A tryptophan on one of the helices of hydroxymyristoyl-ACP dehydratase, an enzyme from Oceanospirillales, marks the site studied here. Near it lies a largely hydrophobic surface, bordered by a strand with exposed backbone. All effects were derived by comparing predicted complexes, so neither the structures nor the outcomes were measured.

Target sequence: MKLPRVIRSHYQSHQAELELELPPELLWFEGHFPGHPVLPGVVQIHWALHFATSGLGVAGQFLALERVKFQQLVLPGSRLHLQLEHLADAGQLLFHYRNDEGSVASGRIDLGPAP

Starting minibinder: MSLSFFLKVLELLAENHPELFTPEALDKEYEISVELSADGESVILHIKTKDGEISIRILEYKKN

Modelled complex:
């Protein structure tokens, strides 16, 4: 299992909100770290981009990730709210994960034109 | 690179470098960029924080 369980999603033309559940069976908890399973930060970036491309139809060239921050550890069985915002005129995709305690992770993906 | 190709890069990073953005990275801010190597055969990730920069070379074979 490589993707979270999507409990609820709301996709609009330029933004999305998803409620995610992280089963303990997710591959990404294995070996990271023994006795202390936590979701890798790179996986959080991967999921944000995955849902943006598959759900919002975001396309183009990847240029950079900017202002990427991780503010809480993400444990097995967690629930996360993911907000995606596509600022097409600026060539930017914003992602923000949060939970009941506050912000979990956030960042900006800079995009170039589609080929 | 295309977003679909970058998604594959992220999956490879998660499998082979899950320690990137580890628990010690909480409250740090990252800037991440990519470039092709000089020979065009690999992708180089540059990961920058206020404390410094590291680079990771990823060998990628494109399918046609």
């Amino acid at each position: 299992m490589k993707l979270p369980r999507v409990i609820r999603s709301h996709y609009q033309s330029h933004q999305a909100e998803l409620e995610l559940e992280l089963p303990p069976e997710l591959l990404w908890f294995e070996g990271h770290f023994p006795g202390h399973p936590v979701l890798p930060g790179v996986v959080q970036i991967h999921w944000a981009l995955h849902f943006a491309t598959s759900g919002l139809g975001v396309a183009g060239q990847f240029l950079a990730l900017e202002r990427v921050k991780f503010q809480q550890l993400v444990l097995p069985g967690s629930r996360l709210h993911l907000q995606l915002e596509h600022l097409a005129d600026a060539g930017q995709l914003l992602f923000h994960y949060r939970n009941d305690e506050g912000s979990v992770a956030s960042g900006r993906i800079d995009l170039g034109p589609a080929p | 690179m295309s977003l679909s190709f970058f998604l594959k890069v992220l999956e490879l990073l998660a499998e082979n470098h899950p320690e990137l953005f580890t628990p010690e990275a909480l409250d740090k801010e990252y800037e991440i960029s990519v470039e092709l190597s000089a020979d065009g055969e690999s992708v180089i990730l540059h990961i920058k924080t206020k404390d410094g920069e590291i680079s990771i070379r990823i060998l990628e074979y494109k399918k046609n």

At the start, the binder's first helix lay against target V42, I45, H46, L49 and F62, and its first strand paired with the backbone of target L65, R67 and V68. Each variant carried mutations to the template, the best binder up to that point.

## Variant 1: second helix and adjoining loop

At first sight, L26→F with E29→D seemed to hurt predicted binding. The phenylalanine covered the same target stretch as the leucine, F70 to L73, so its bulk reached no new partner. The shorter aspartate formed a salt bridge with target K69 but lost touch with R67. Either mutation could have been responsible.

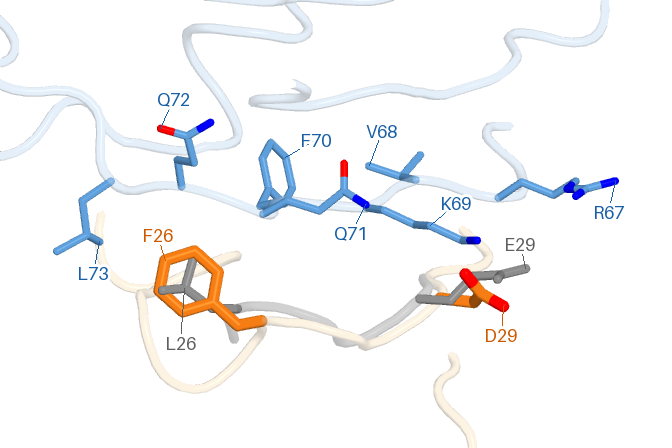
L26→F and E29→D beside target R67 to L73, with old side chains in gray, new ones in orange and target residues in blue. Throughout, dashed lines are the polar contacts of just the one model drawn; the text counts only contacts that most of the models share.

## Variant 2: second helix and first strand

Next to the template, the variant with D27→S and Y30→I was predicted to bind far worse. Serine 27 lost the backbone hydrogen bond to target F70. Isoleucine 30 packed against target V68 and F70 and still paired with V68, but no longer with R67. Weaker pairing along the target's strand may explain the decline.

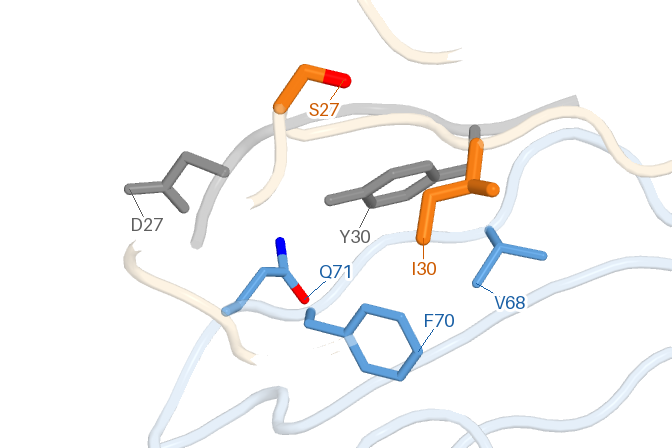
Y30→I and D27→S with target V68, F70 and Q71.

## Variant 3: in and before the second helix

With T22→Q and L26→Q applied, modelled binding was enhanced. Position 22, in a loop, only grazed the target before and after, and position 26 gave up its packing on target F70 to L73. The gain may have been indirect, since binder P23 now reached target Q71 and Q72, and binder E24 made a backbone hydrogen bond with F70. This variant became the template.

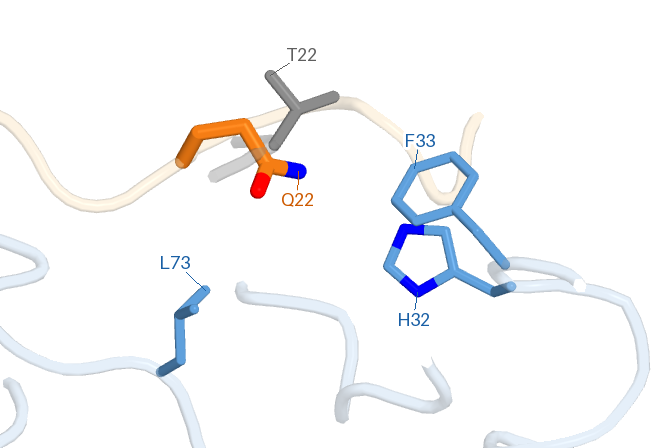
T22→Q near target H32, F33 and L73.

## Variant 4: first helix and later strands

For L3→N, N16→K, T49→I and R57→K together, the prediction was much better binding. Leucine 3 had filled a hydrophobic patch including target L49, V58, F62 and L111. Asparagine kept L49 and hydrogen-bonded to the backbone of G60 and F62, polar groups that a leucine side chain cannot satisfy. Positions 16 and 49 stayed clear of the target, and lysine 57 only brushed it.

The pose also shifted, and binder E11 and A14 gained hydrogen bonds to target H46 and H32, respectively. The asparagine was a plausible contributor, although it was not tested alone. All four mutations were carried forward.

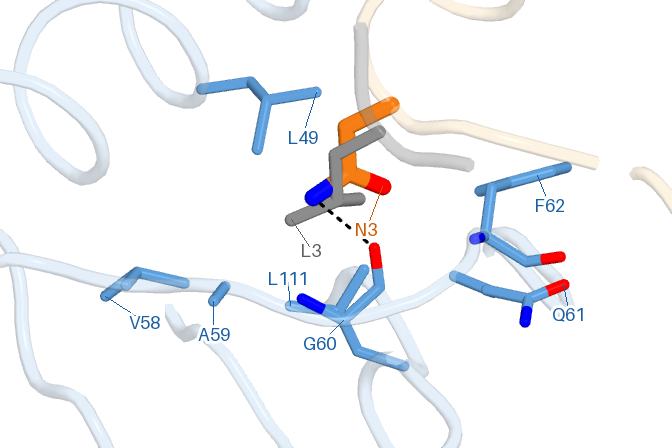
L3→N among target L49, V58 to F62 and L111.

## Variant 5: both helices

The combination of L7→K, L10→Y, E15→R and Q26→R appeared to hurt predicted binding badly. Lysine 7 lost target L49 and brought a like charge close to target K2. Tyrosine 10 kept V42 but lost the leucine's other target partners, I45 and H46. Arginine 15 made no lasting contact, and arginine 26 forfeited the hydrogen bond to the backbone of target F70 that glutamine made in this template. Charge and bulk probably suited the hydrophobic surface poorly.

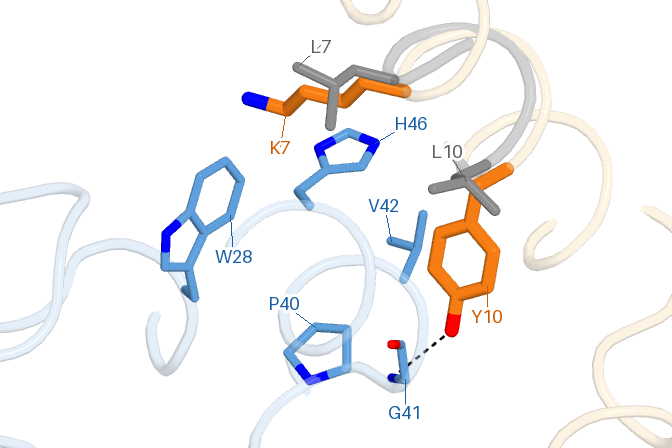
L10→Y and L7→K near target W28, V42 and H46, with the old binder laid onto the new pose.

## Variant 6: first and second strands

Compared with the template, the variant carrying I32→P and H46→V in the binder was expected to bind far worse. It could not be placed on the target with confidence. Neither original residue touched the target steadily in this template, so contacts did not explain the result. Proline lacks the amide hydrogen used in strand pairing and may have disturbed the binder's own sheet.

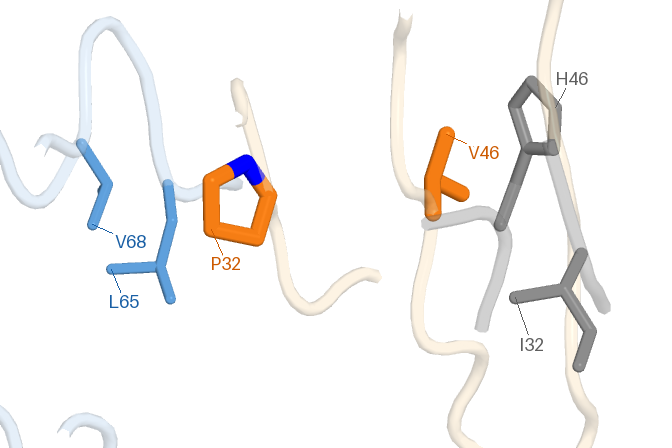
I32→P and H46→V laid onto the earlier pose, with target L65 and V68.

## Variant 7: first helix and third strand

After L13→Y and K57→A, predicted binding was greatly reduced, and no reliable pose emerged. Leucine 13 had rested on target V42, whereas lysine 57 had only skimmed target L63, A64 and E66. A tyrosine may have been too large beside V42, but without a pose this remained conjecture.

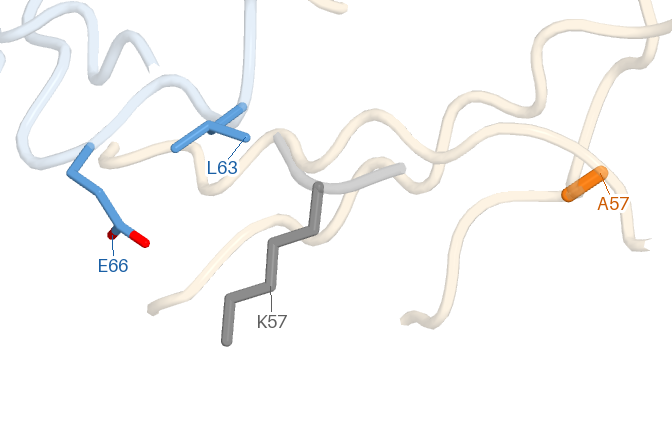
K57→A laid onto the earlier pose, near target L63 and E66.

## Variant 8: first helix and third strand

In brief, the model pointed to worse binding for E11→L with I58→V. Glutamate 11 had formed a salt bridge with target K2 and a hydrogen bond with H46, while packing on W28. Leucine could keep only the W28 contact. Valine 58 retained target F62 and L63 and added a backbone bond to L63, which left the lost polar contacts as the likelier cause.

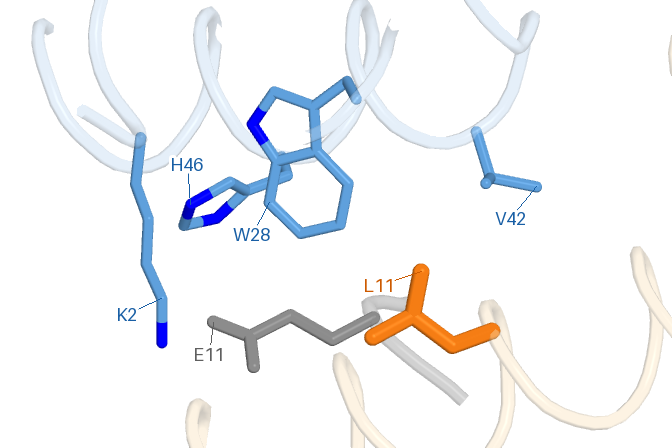
E11→L with target K2, W28, V42 and H46.

## Variant 9: first strand

Y30→I with S33→P seemed to help predicted binding, and both were kept in the template. Neither position had a steady target contact before or after, so any benefit presumably arose within the binder. Y30→I had also been part of the far poorer variant 2, but then it lay in the interface and had a different companion mutation. The third strand now occupied the first strand's former place along the target.

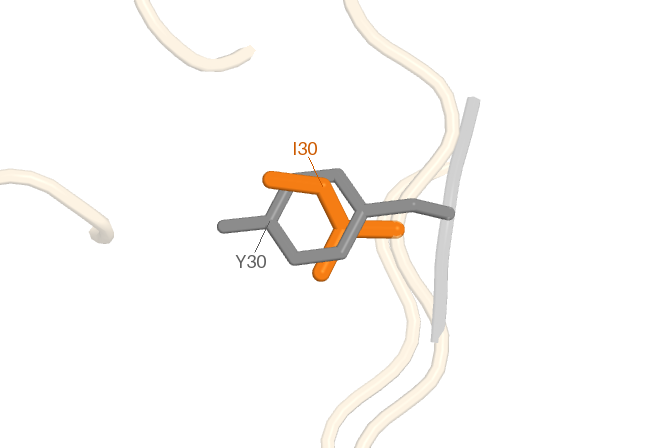
Y30→I, with no target residue close enough to be drawn.

## Variant 10: first helix and third strand

Against the new template, the variant with E11→V and I54→M was predicted to bind much more weakly. Valine 11 lost target K2, W28 and H46 and merely grazed V42. Methionine 54 kept target V68 and extended the backbone pairing to R67, but lost the isoleucine's packing on F70. The extra pairing evidently did not make up for the losses.

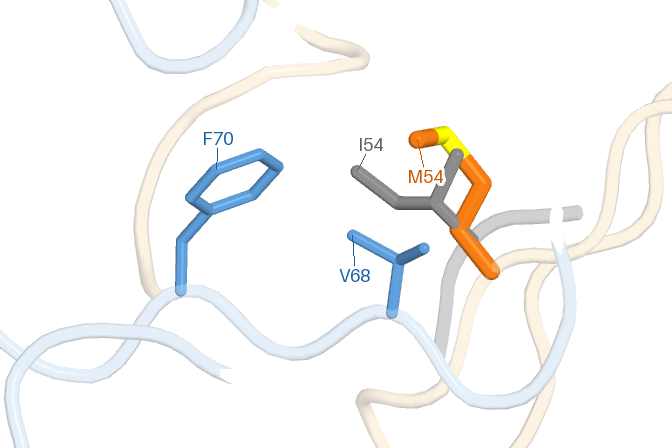
I54→M beside target V68 and F70.

## Variant 11: first helix and third strand

With L7→R, L10→A, E53→L and K57→A in place, modelled binding fell sharply. Arginine 7, like the earlier lysine, lost target L49 and approached the positive K2. Alanine 10 no longer reached target I45. Leucine 53 still lay against target R67 and K69 but could not form the glutamate's salt bridges, and position 57 remained marginal. The loss could not be assigned to any one mutation.

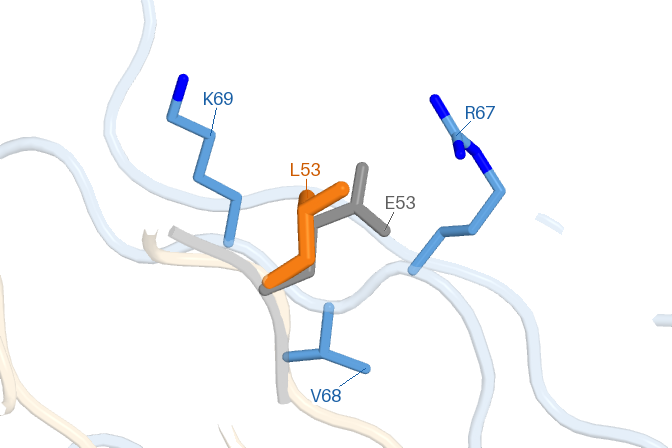
E53→L beside target R67, V68 and K69.

## Variant 12: positions across the interface

The forecast for M1→P, E11→D, Q22→S and I58→Y was far worse binding. Proline 1 kept the backbone bond to target F62 but lost the methionine's packing on it, while tyrosine 58 preserved its own F62 contact. Aspartate 11 retained the polar bonds to target K2 and H46, though with less packing. Serine 22 lost the glutamine's hydrogen bond to the backbone of target L39, and binder Q26 let go of target K69 and F70. Several modest losses may have added up.

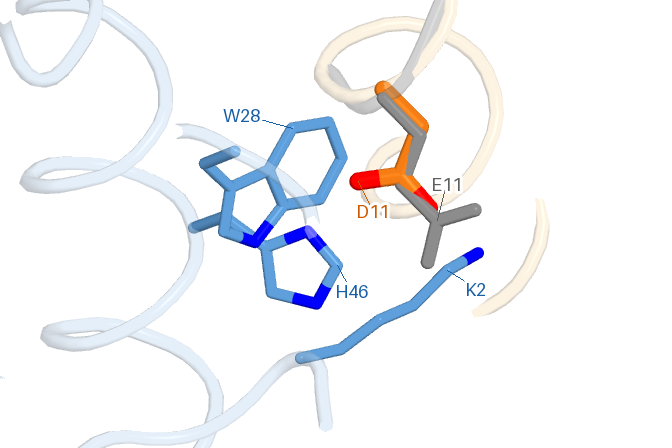
E11→D with target K2, W28 and H46.

## Variant 13: second helix and third strand

P23→W with E53→Y appeared to do great harm to predicted binding. The compact proline had nestled against target F70 to L73, whereas tryptophan touched only Q71. Tyrosine 53 packed on target R67 and K69 without salt bridges. Further away, binder M1 came off target F62, suggesting that the disturbance spread along the interface.

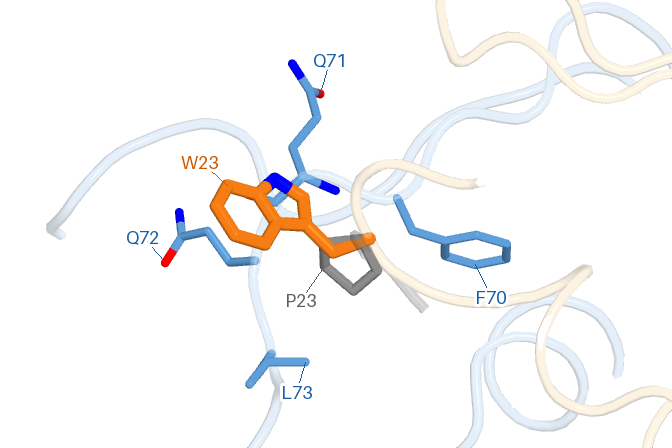
P23→W beside target F70 to L73.

## Variant 14: first helix and third strand

Relative to the template, the variant with L10→T and E53→Y was predicted to bind about equally well, and it was not adopted. Threonine 10 kept target V42, lost I45 and hydrogen-bonded to H46. Tyrosine 53 stayed against target R67 and K69, with a hydrogen bond to R67 in place of the salt bridges. Those bridges thus seemed dispensable here, which pointed to P23→W as the main problem in variant 13.

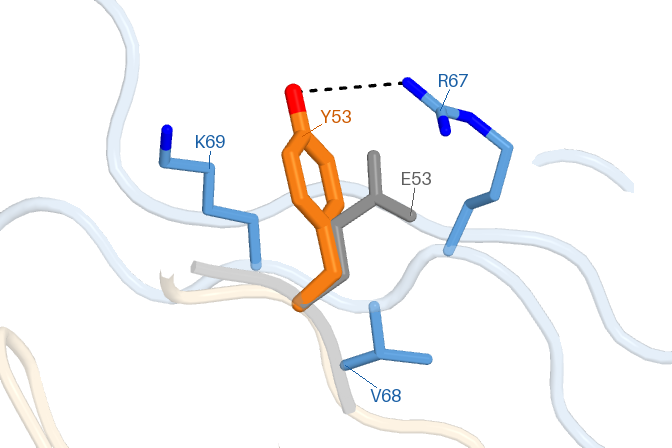
E53→Y beside target R67, V68 and K69.

## Variant 15: first helix and following loop

Once A14→S and E19→D were introduced, expected binding dropped steeply. Alanine 14 had fitted against target W28 and P40, with its backbone bonded to H32. Serine lost these contacts and touched V42 instead. Position 19 gave up only a glancing contact with target F33, so a poor fit of the hydroxyl at position 14 seemed the more plausible explanation.

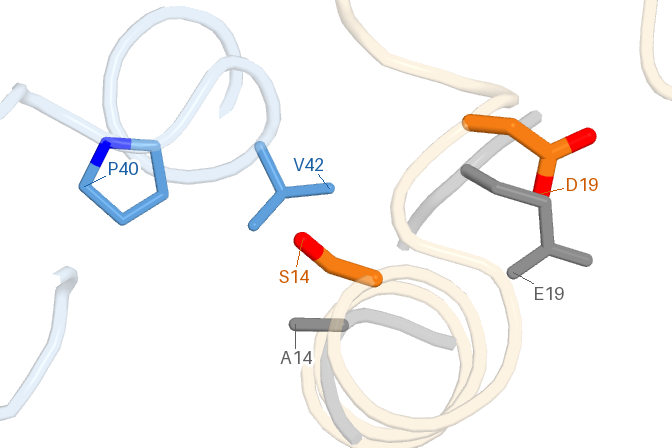
A14→S and E19→D with target P40 and V42, the old binder laid onto the new pose.

## Variant 16: both helices and their connecting loop

Taken together, N3→Q, F21→I, P23→M and Q26→Y gave a much poorer binding prediction. The longer glutamine 3 reached target T53, A59 and L111 and kept the hydrogen bond to the G60 backbone, but lost that to F62. Isoleucine 21 preserved the phenylalanine's contacts with target G41, V42 and F70. Methionine 23 lost F70, and tyrosine 26 only brushed it, without the glutamine's hydrogen bond. A looser hold on F70 may have contributed.

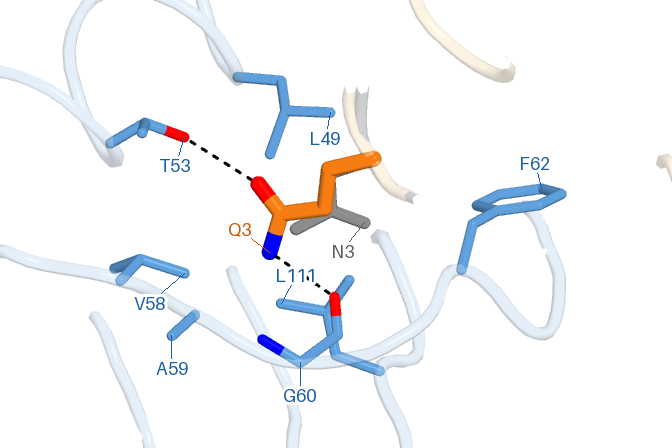
N3→Q among target L49, T53, V58 to G60, F62 and L111.

## Variant 17: first helix

L7→K with A14→Y seemed to weaken predicted binding severely. Lysine 7 kept target H46 but again lost L49. Tyrosine 14 packed on target H32, P40 and V42, giving up W28 and the backbone bond to H32. Binder M1 and N3 also lost hydrogen bonds, as though the large ring had displaced the helix.

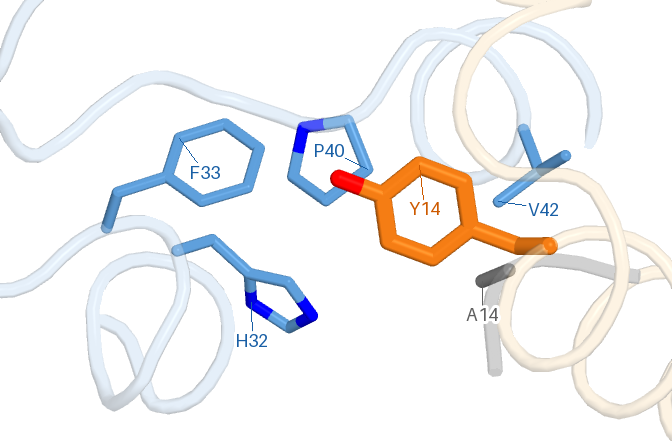
A14→Y with target H32, F33, P40 and V42, the old binder laid onto the new pose.

## Variant 18: first helix and following loop

Set beside the template, the variant with F6→P, L10→I, F21→D and Q22→R was computed to bind far worse. Proline, which tends to break helices, lost the packing of phenylalanine 6 on target L49, F62 and L65. Isoleucine 10 traded target I45 for V43. Aspartate 21 hydrogen-bonded to the backbone of target G41 but left V42 and F70, and arginine 22 lost the bond to target L39. Removing both aromatic rings probably cost much of the hydrophobic interface.

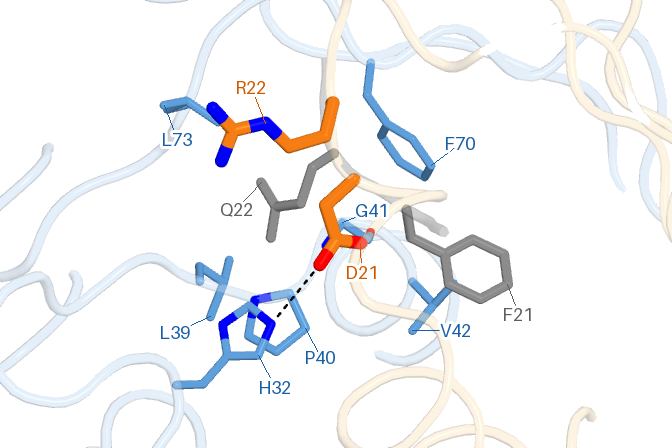
F21→D and Q22→R near target H32, L39 to V42, F70 and L73.

## What the target wanted from a binder

The best design overall was variant 9, which also carried the mutations of variants 3 and 4. It had a confidently modelled interface and was predicted to bind far better than the starting design.

Final sequence: MSNSFFLKVLELLAEKHPELFQPEAQDKEIEIPVELSADGESVILHIKIKDGEISIKILEYKKN

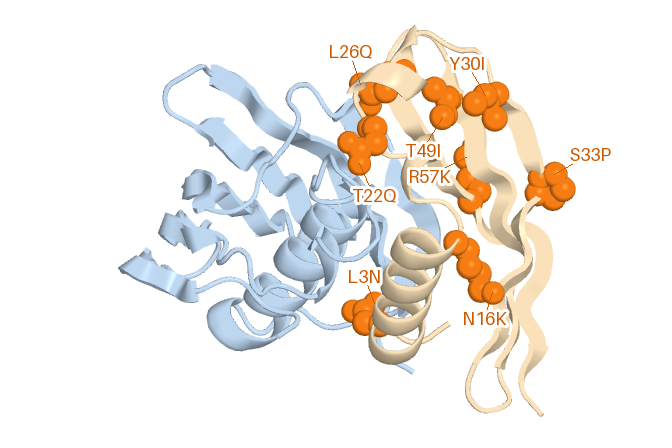
The final complex, with the target in pale blue, the binder in pale orange and side chains that differ from the start as orange spheres.

Because mutations came in groups, preferences at single positions remained inferences. The predictions favored a helix with hydrophobic side chains at binder positions 6, 7, 10 and 13, covering target V42, I45, H46, L49, F62 and L65, although threonine was tolerated at 10. Around this core they favored methionine 1 on target F62, asparagine 3 against the backbone of G60 and F62, glutamate 11 between K2 and H46, and a small alanine 14 against W28 and P40.

Beyond the helix, they favored a hydrophobic residue at 21 and a compact proline at 23 against target F70, with glutamines 22 and 26 bonding to the backbone of target L39 and F70. Binder I54 and I56 paired with the backbone of target V68 and L65 and packed on those residues, while position 53 accepted glutamate or tyrosine beside target R67 and K69.

Predicted binding suffered in variants with a positive charge at binder position 7, a hydrophobic residue at 11, serine or tyrosine at 14, bulk at 13 or 23, proline at 6 or 32, or aspartate at 21, making these the substitutions to avoid.